Q: The target is a DUF3558 domain-containing protein from Corynebacterium, and the sequence may be one domain of it. The binder is a 76-residue helical minibinder. What does the site look like?
Target sequence: MARFQFWGVVVGAAFVLSGCGVLEGPPAPDVGESDDAGSAAEGPAQPAAAEPAAFHFDSGDLVLGPFDPEDVKDNLFDPCTEISDAEFAAAGLVKRQEQPGHQIDSSINSCSLDAGATNFSILLVANALDKNAIESGSPVFDFEVSELPQAFAFGSPVDSISMCDVAVETRRGTVSASVSTVRSTDAVSELCPTAANVIISLFAL
Starting binder sequence: SLEEIKKILEKAYGKLEEILKKASKKNKAFRKGVKKELEYTKYLIENANEDKIKAAEEVVMIVHHFGLELHDEQSQ

Modelled complex:
């Protein structure tokens, strides 16, 4: 039974300063409740109070987080049907008309988009590959999405076209904004920011 | 240009053929999707024009995602 008091004191002090200052009024020390929590009851740190991050679509929340690649194939997110035209428009996006042979099987769902702010080609993709699977097969970019830290950026091994994907894992598969151009080398620096903007704009709805 | 669009589409078509050849015959849904994209890419090559540059870029992005799925299959 190696409970050293000095270890618990250091950790507890750091968290109390941030979380509990909002409850005005009670001048008494709030220690009466702590002693009821068995041997593990330090006042709970505030890690679990936050709701899981999610896209908030009219069709339902798309919750960020890990998924089982085998299970998700029967419940893969479909961006073209589960995001409304009004929601796309609110994000500055418009669906392109579908073309023969552009439909993908049930392991990949995609939606072709135009944005008024760019001439880049934009594809919103959902697939059953987790982050590790994607990163094992793709060049990984050192590109941060501060508004969505769970997102990761990767490229294509294809030499004929410049593209950037910005993706995030959800409970219904990995959702990626794929952005590409063949038209200008100066535009290449804007590919990842454009892909991030697509994801952020949809996340902010 | 038209020549650039055709080059992009012909390279994508060849890559899709390679993916289909390497794909497990047990993964029928994946193979069906790759076959559909082969047919669409062939249609684009046969009907290539300047207005198809976005369609060509979209094909390349889809081929990239099919390539990732193949790579994952081969890593299993």

A: The target offers a mixed surface. Its strands present nonpolar side chains such as Leu123, Val125, Ile161 and Met163 among serines and threonines. Loops around Arg96 to Ile108 add charged and polar groups, and a short helix near Ala133 to Gly137 forms another edge. The binder's third helix, roughly residues 53 to 72, makes most of the contact, with help from the first two. Both the structures and the outcomes discussed here are computed from models of the two proteins together, not measured, so whether any design really binds is unknown.

Q: The starting design is the first parent. Take Ala48Phe/Ala55Gln/His64Asn. Binder Ala48 has no lasting contact, Ala55 only grazes the target's Arg96 and Gln99, and His64 lies against the target's Phe154, Ser156 and Met163. Is the binder predicted to bind better or worse after these substitutions?

A: Neither; the prediction is similar binding, so the parent stays. Asn64 hydrogen-bonds to the target's Ser156 and still touches Met163, but leaves Phe154. Phe48 finds no partner, and Gln55 just brushes Arg96. The new hydrogen bond may offset the lost contact with the aromatic ring.

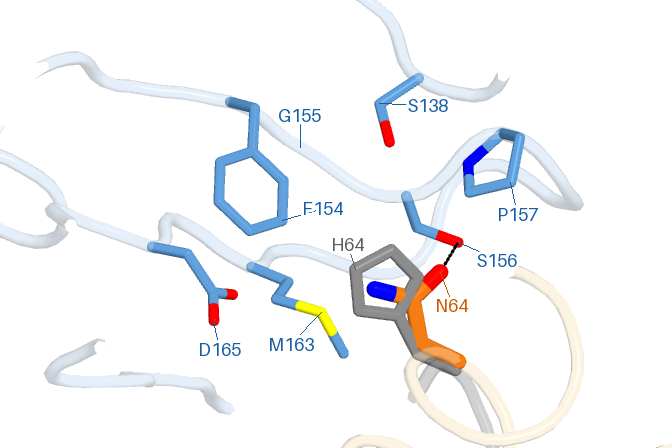
His64Asn in close-up, with the old side chain gray, the new one orange, and target residues including Phe154, Ser156 and Met163 in blue. In every panel, a dashed line is a polar contact in that particular model; the text goes by what most predictions agree on, which may be fewer bonds.

Q: Say whether Lys36Ala/Glu58Lys/His71Asp helps or hurts predicted binding to the target. Binder Lys36 grazes the target's Gln103, Glu58 forms a salt bridge with Arg96, and His71 rests on Ser136 and Gly137.

A: It hurts, according to the prediction, and the parent is kept. Lys58 pairs with the target's Glu98 instead and touches Ser112 and Leu123. Asp71 keeps only a light touch on Gly137, and Ala36 reaches nothing. A likely factor is charge: a lysine at 58 cannot pair with Arg96 as the glutamate does, though the three substitutions are not separated.

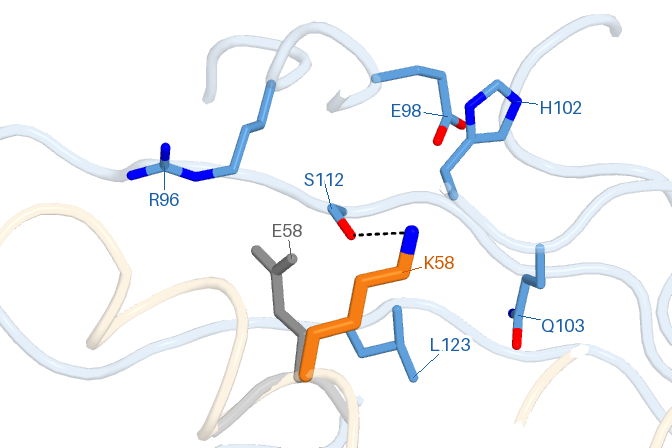
Glu58Lys, shown with target residues Arg96, Glu98, Ser112 and Leu123.

Q: Would you be able to tell me whether Glu57Met/Leu68Asp/Asp72Glu is expected to damage the interface? Binder Glu57 hydrogen-bonds to the target's Ser121 and the backbone of Val182, pairs with Arg183, and lies against Ile161 and Thr181. Leu68 touches Gly137, and Asp72 touches Leu129 and Ala133.

A: Yes, predicted binding suffers badly, so this variant is dropped. The binder shifts on the target, and none of the three new side chains holds a lasting contact. Putting a charge in Leu68's place could contribute, but the shift prevents blaming any one substitution.

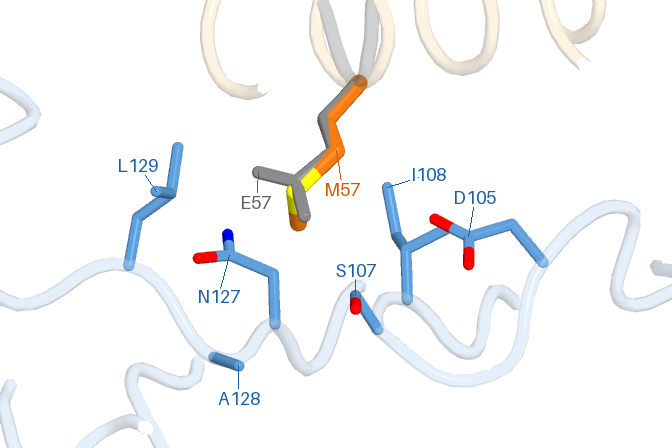
Glu57Met, with the old binder laid onto the new pose and target residues including Ser107, Ile108 and Leu129.

Q: Would you expect Lys11Glu/Ile62Thr to destabilise the complex? Binder Lys11 touches the target's Ser160, while Ile62 sits against His102 and Leu123.

A: No, the predicted stability stays about the same, and the parent is unchanged. Glu11 touches nothing, and the smaller Thr62 only skims Ile108 and Leu123. Elsewhere, binder Phe30 reaches the target's Ser107, Glu58 trades Arg96 for Ser112, and Leu68 reaches Phe154. Those new contacts may make up for what is lost.

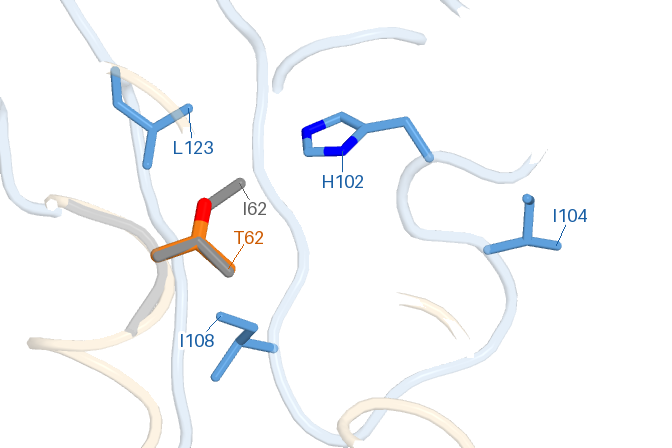
Ile62Thr, shown with target residues His102, Ile104, Ile108 and Leu123.

Q: Is the interaction likely to be reinforced by Lys11Asn/Glu57Gln/Leu68Val? In the parent, binder Lys11 touches the target's Ser160, Glu57 has its hydrogen bonds to Ser121 and the backbone of Val182 and its salt bridge to Arg183, and Leu68 rests on Gly137.

A: No, it is likely undermined, by the prediction, and the parent stays. Gln57 retains only Ile161, Asn11 touches nothing, and Val68 moves to Leu129 and Ile134. Glutamine is neutral, so it cannot replace the salt bridge to Arg183; that may be part of the loss, with the other two substitutions also in play.

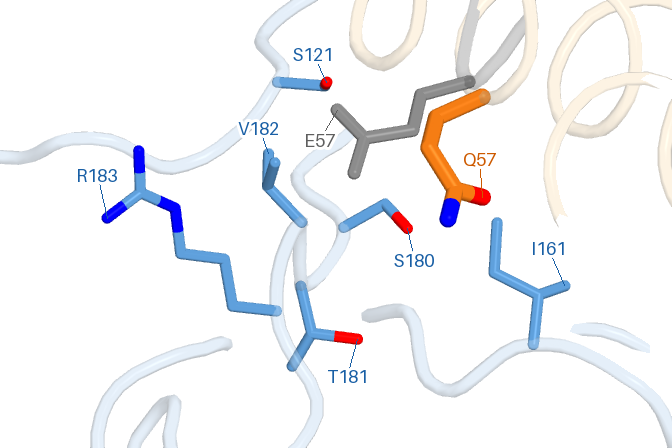
Glu57Gln, shown with target residues including Ser121, Ile161, Val182 and Arg183.

Q: Suppose Lys54Arg/Glu58Val/Ile62Asn were present. Would this binder be predicted to become a poorer one? Binder Lys54 pairs with the target's Asp114 and lies along Arg96, Glu58 pairs with Arg96, and Ile62 sits on His102 and Leu123.

A: Yes, a poorer one is predicted, and the variant is not carried forward. Arg54 keeps the salt bridge to Asp114 and touches Asn119. Val58 settles against His102 and Ser112, and Asn62 hydrogen-bonds to His102 but leaves Leu123. An uncharged valine cannot pair with Arg96, which plausibly costs something, as may the polar side chain at 62.

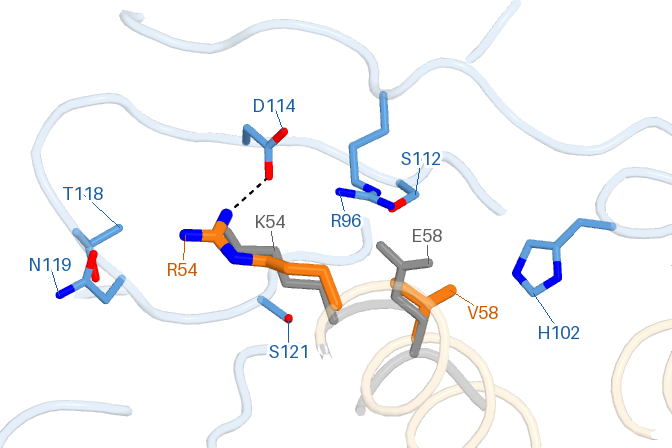
Lys54Arg and Glu58Val, shown with target residues including Arg96, His102, Ser112 and Asp114.

Q: Is predicted binding better or worse after Glu57Tyr/Met61Phe/His65Phe? Glu57 has the polar contacts already described. Binder Met61 spans the target's Ser121, Ile122, Leu123, Met163, Ser178, Val179 and Ser180, and His65 touches Val125 and hydrogen-bonds to Asp165 and Ser178.

A: Worse, apparently, on the prediction, so the parent holds. Tyr57 still covers Ser121, Ile161, Thr181 and Val182, but without the hydrogen bonds or salt bridge. Phe61 gives up Ser121, Ile122, Val179 and Ser180 while gaining Val125 and Asp165. Phe65 turns to Asn127, Leu129, Ile134 and Phe154. The likely common thread is lost polar pairing at 57 and 65, which aromatic bulk does not replace.

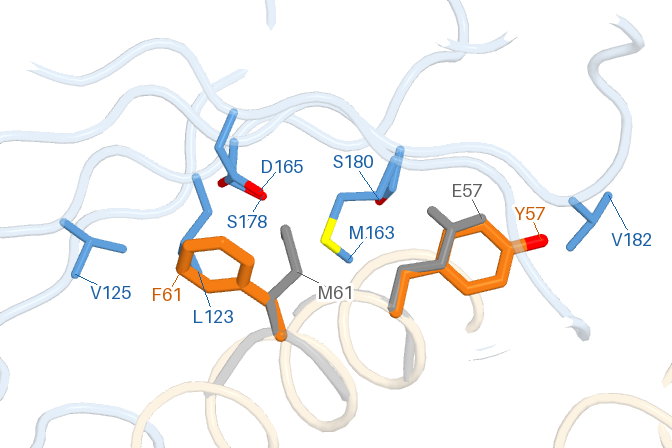
Met61Phe and Glu57Tyr, with the old binder laid onto the new pose and target residues including Leu123, Met163, Ser178 and Val182.

Q: Say whether Lys36Asn/Ala55Glu hurts or helps predicted binding. Binder Lys36 and Ala55 both make only glancing contact, with the target's Gln103 and with Arg96 and Gln99 respectively.

A: It helps, the prediction says, and this variant becomes the parent. Glu55 forms a salt bridge with the target's Arg96 and a hydrogen bond with Gln99, while Asn36 just grazes Gln103 and Asp105. Binder Glu58 lets go of Arg96 and moves to His102. The new charge pairing at 55 is a plausible source of the gain, though Asn36 arrives with it.

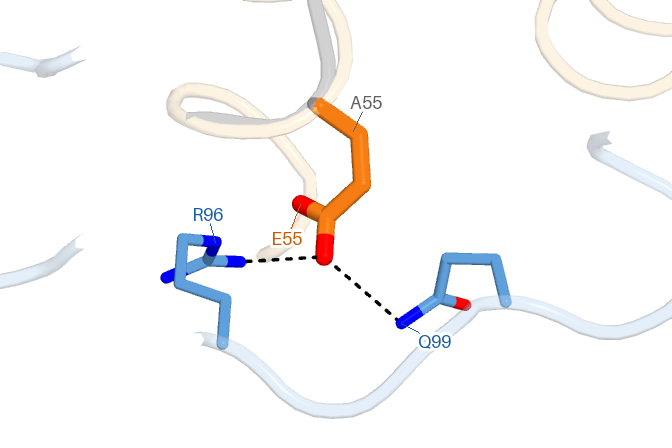
Ala55Glu, shown with target residues Arg96 and Gln99.

Q: With Asn36 and Glu55 in the parent, is Lys54Asp/Glu58Leu expected to damage the interface? Binder Lys54 pairs with the target's Asp114, hydrogen-bonds to the backbone of Asn119 and Phe120, and lies along Arg96 despite the like charge. Glu58 now rests on His102.

A: Yes, predicted binding suffers, and the parent stays. Asp54 pairs with Arg96 and Arg183, but binder Glu55 loses its own salt bridge to Arg96. Leu58 touches His102 and Leu123. Reversing the charge at 54 also gives up the attraction to Asp114, a likely cost that the new pairings may not repay.

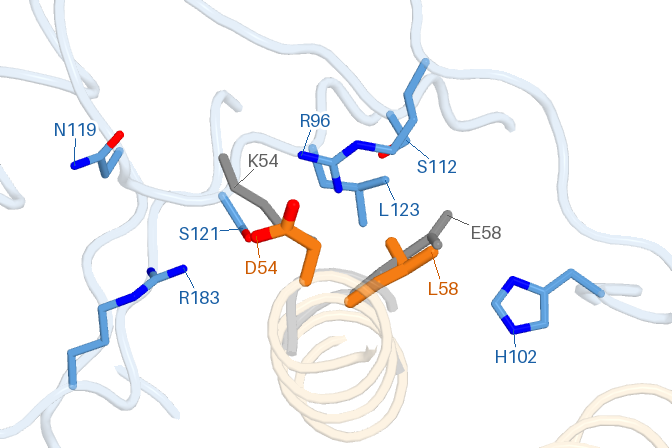
Lys54Asp and Glu58Leu, shown with target residues including Arg96, His102, Leu123 and Arg183.

Q: Would you expect Val60Ile/Met61Phe to destabilise the complex? Binder Val60 rests on the target's Ile161, and Met61 covers the broad patch from Ser121 to Leu123 and from Ser178 to Ser180, plus Met163.

A: Yes, the complex is predicted to be strongly destabilised, so the parent is retained. Ile60 keeps Ile161 and adds Val158. Phe61 holds Leu123, Met163 and Ser178 and gains Val125, but loses Ser121, Ile122, Val179 and Ser180. A rigid ring may suit this patch less well than methionine's flexible chain, although the larger side chain at 60 could also contribute.

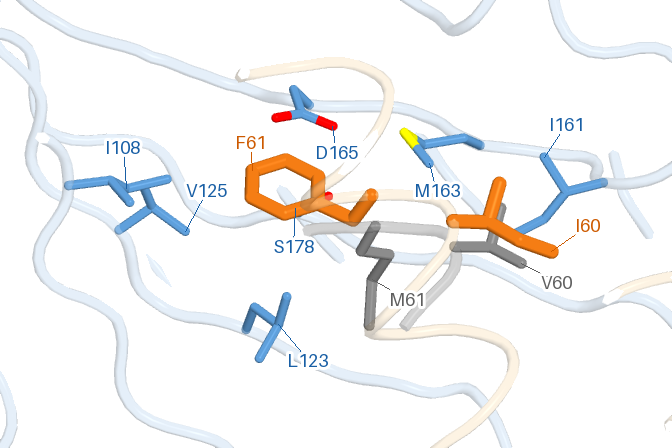
Met61Phe and Val60Ile, shown with target residues including Leu123, Val125, Ile161 and Met163.

Q: Is the interaction likely to be reinforced by Lys54Met/Leu68Tyr/Glu69Lys? Lys54 has its charged and backbone contacts with the target, Leu68 touches Gly137 and Phe154, and Glu69 hydrogen-bonds to Ser107 and rests on Ile108.

A: No, it is predicted to be severely undermined, and the variant is set aside. Met54 still touches Arg96, and its backbone hydrogen-bonds to Ser121, but the salt bridge to Asp114 is gone. Tyr68 touches Ser138 and Phe154, and Lys69 touches Ser107 and Leu129 without the hydrogen bond. Lost polar pairing at 54 and 69 is a reasonable suspect; the shares cannot be divided.

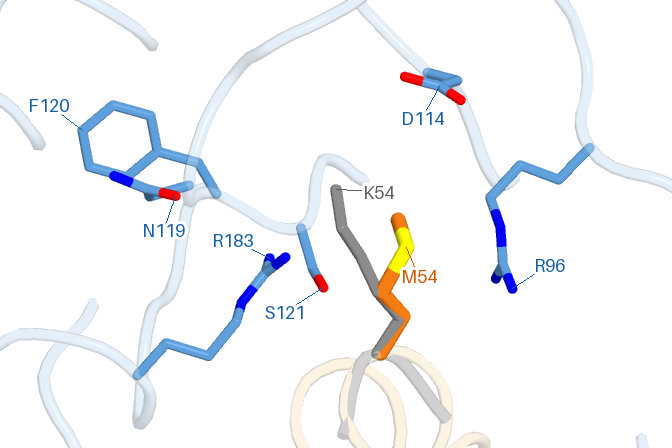
Lys54Met, shown with target residues including Arg96, Asp114, Asn119 and Ser121.

Q: Suppose Met61Leu/His71Met were present. Would this be a poorer binder, by the prediction? Met61 covers its usual patch on the target, and His71 rests on Ser136 and Gly137.

A: Yes, a poorer one is predicted, and the parent remains. Yet Leu61 touches all the same target residues as methionine, and Met71 exchanges Ser136 for Ile134 while keeping Gly137. Nearby, binder His65 loses its hydrogen bond to Asp165. The direct contacts do not clearly explain the drop.

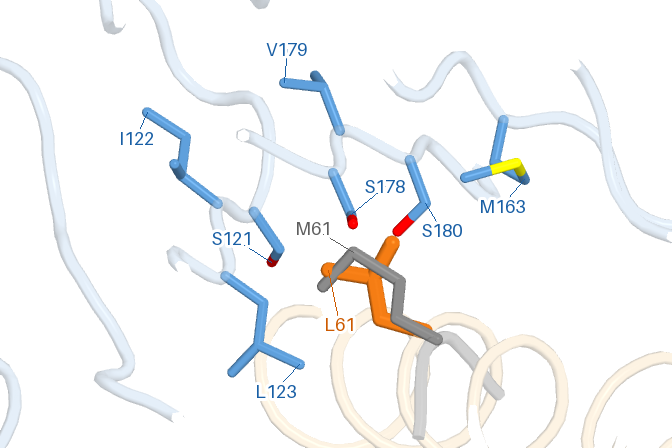
Met61Leu, shown with target residues including Ser121, Leu123, Met163 and Val179.

Q: Does the prediction put binding better or worse after Tyr40Gln/His65Asn? Binder Tyr40 lies against the target's Gln99 and His102, and His65 touches Val125 and hydrogen-bonds to Asp165 and Ser178.

A: Worse, in the prediction, so the parent stands. Gln40 keeps His102 and swaps Gln99 for Gly101. Asn65 keeps Val125 but neither hydrogen bond. The shorter side chain at 65 may fail to serve those polar partners, though the change at 40 is not ruled out.

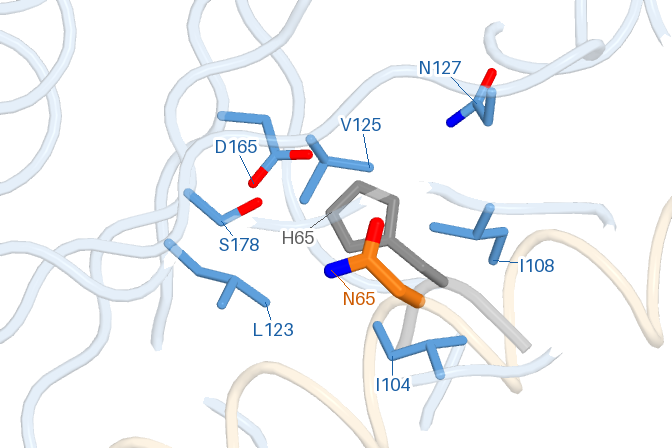
His65Asn, shown with target residues including Val125, Asp165 and Ser178.

Q: Say whether Phe30Leu/Ile62Leu/His64Phe helps or hurts predicted binding. Binder Phe30 grazes the target's Ser106 and Ser107, Ile62 rests on Ile104, and His64 touches Phe154, Ser156 and Met163, with a hydrogen bond to Ser156.

A: It helps, as predicted, and this variant becomes the parent. Phe64 gives up the hydrogen bond but keeps all three neighbours and adds Gly155. Leu62 reaches Pro100 and Leu123, while Leu30 only grazes Ser107. Binder Lys52 also gains a salt bridge to Glu98. Greater nonpolar contact at 62 and 64 may drive the gain, but the substitutions are untested singly.

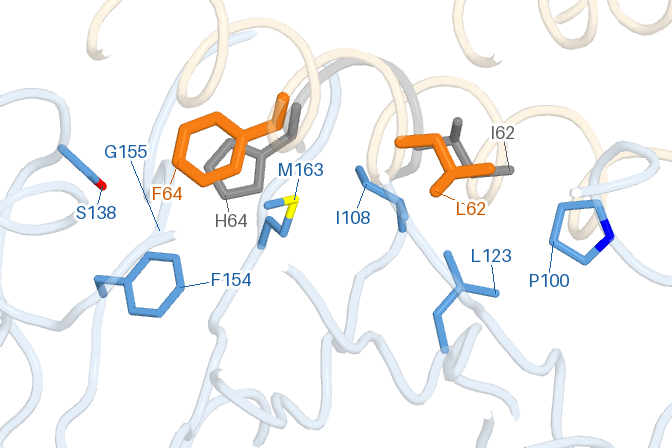
His64Phe and Ile62Leu, shown with target residues including Pro100, Leu123, Phe154 and Met163.

Q: Now the parent carries Leu30, Leu62 and Phe64. Is Glu55Gln/Glu57Ile/Glu58Asp expected to damage the interface? Binder Glu55 and Glu58 both pair with the target's Arg96, Glu55 lies near the like-charged Glu98, and Glu58 hydrogen-bonds to Ser112. Glu57 hydrogen-bonds to Ser121 and the backbone of Val182.

A: No, predicted binding holds at about the same level, and the parent is unchanged. Gln55 hydrogen-bonds to Glu98 instead of pairing with Arg96. Asp58 keeps both of its predecessor's polar contacts. Ile57 has none, but lies against Ser121, Ser180, Thr181 and Val182. Nonpolar contact at 57 may compensate for the lost hydrogen bonds.

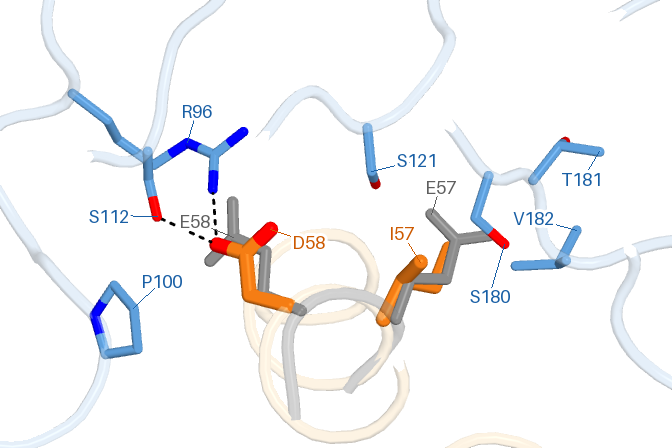
Glu57Ile and Glu58Asp, shown with target residues including Arg96, Ser112, Ser121 and Val182.

Q: Would you expect Tyr40Phe/Glu57Ile to destabilise the complex? Binder Tyr40 now rests on the target's Pro100, and Glu57 has the same contacts as in the previous question.

A: No, predicted stability stays about the same, and the parent is kept. Phe40 still rests on Pro100, so the tyrosine's hydroxyl seems to matter little here. Ile57 again loses the hydrogen bonds while touching Ser121, Ser180 and Val182.

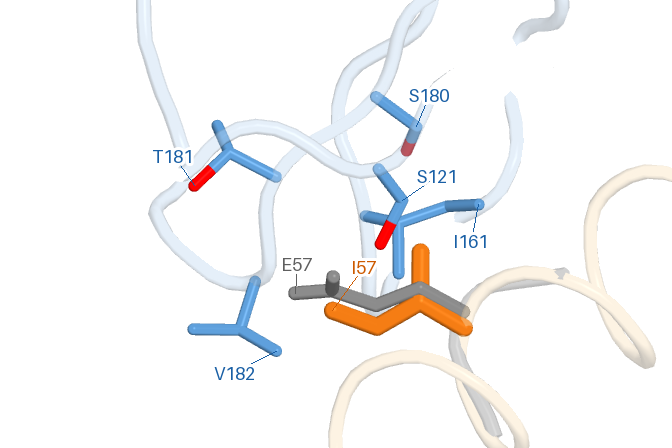
Glu57Ile, shown with target residues Ser121, Ile161, Ser180, Thr181 and Val182.

Q: Which design is the overall best, then?

A: The parent of those last two variants, carrying Phe30Leu, Lys36Asn, Ala55Glu, Ile62Leu and His64Phe. It is predicted to bind far better than the starting design, through a confidently modelled interface.
Final binder sequence: SLEEIKKILEKAYGKLEEILKKASKKNKALRKGVKNELEYTKYLIENANEDKIKEAEEVVMLVFHFGLELHDEQSQ

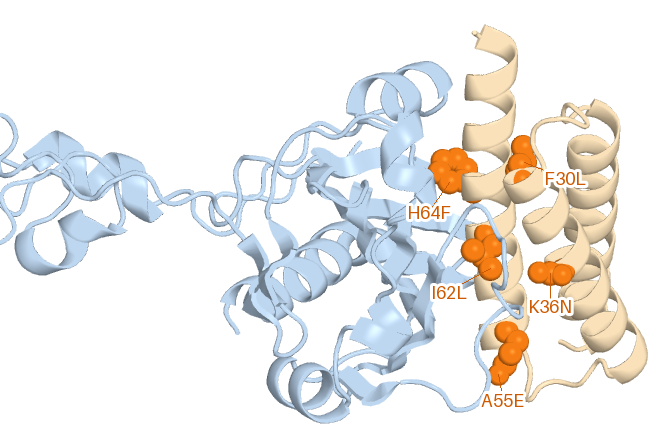
The whole final complex, target pale blue and binder pale orange, with the side chains that differ from the start as orange spheres.

Q: What does this target want from a binder?

A: The predictions favor a third helix with a nonpolar core and charged flanks. At the core, Met61 looks best left alone: phenylalanine and leucine appear there only in weaker variants, always with other substitutions. Leucine at 62 and phenylalanine at 64 arrive together in a better design, facing Leu123, Phe154 and Met163 on the target. Leu68 also seems worth keeping, since aspartate, valine and tyrosine all occur in losing combinations.

Around the target's Arg96, the predictions favor acids at 55 and 58. Aspartate at 58 is tolerated, whereas lysine, valine and leucine come with losses; glutamine at 55 is tolerated in combination. Lys54 suits Asp114, and its replacements, even arginine, accompany weaker predictions. His65 is favored for its polar contacts with Asp165 and, in some models, Ser178. Position 57 is subtler: glutamate and isoleucine both hold up, while glutamine, tyrosine and methionine appear in losing variants.

The main things to avoid are reversing the binder's charges near Arg96 or Asp114, and trading away the polar contacts of His65 for bulk. Because most substitutions are made together, these are leanings to test one at a time, not settled rules.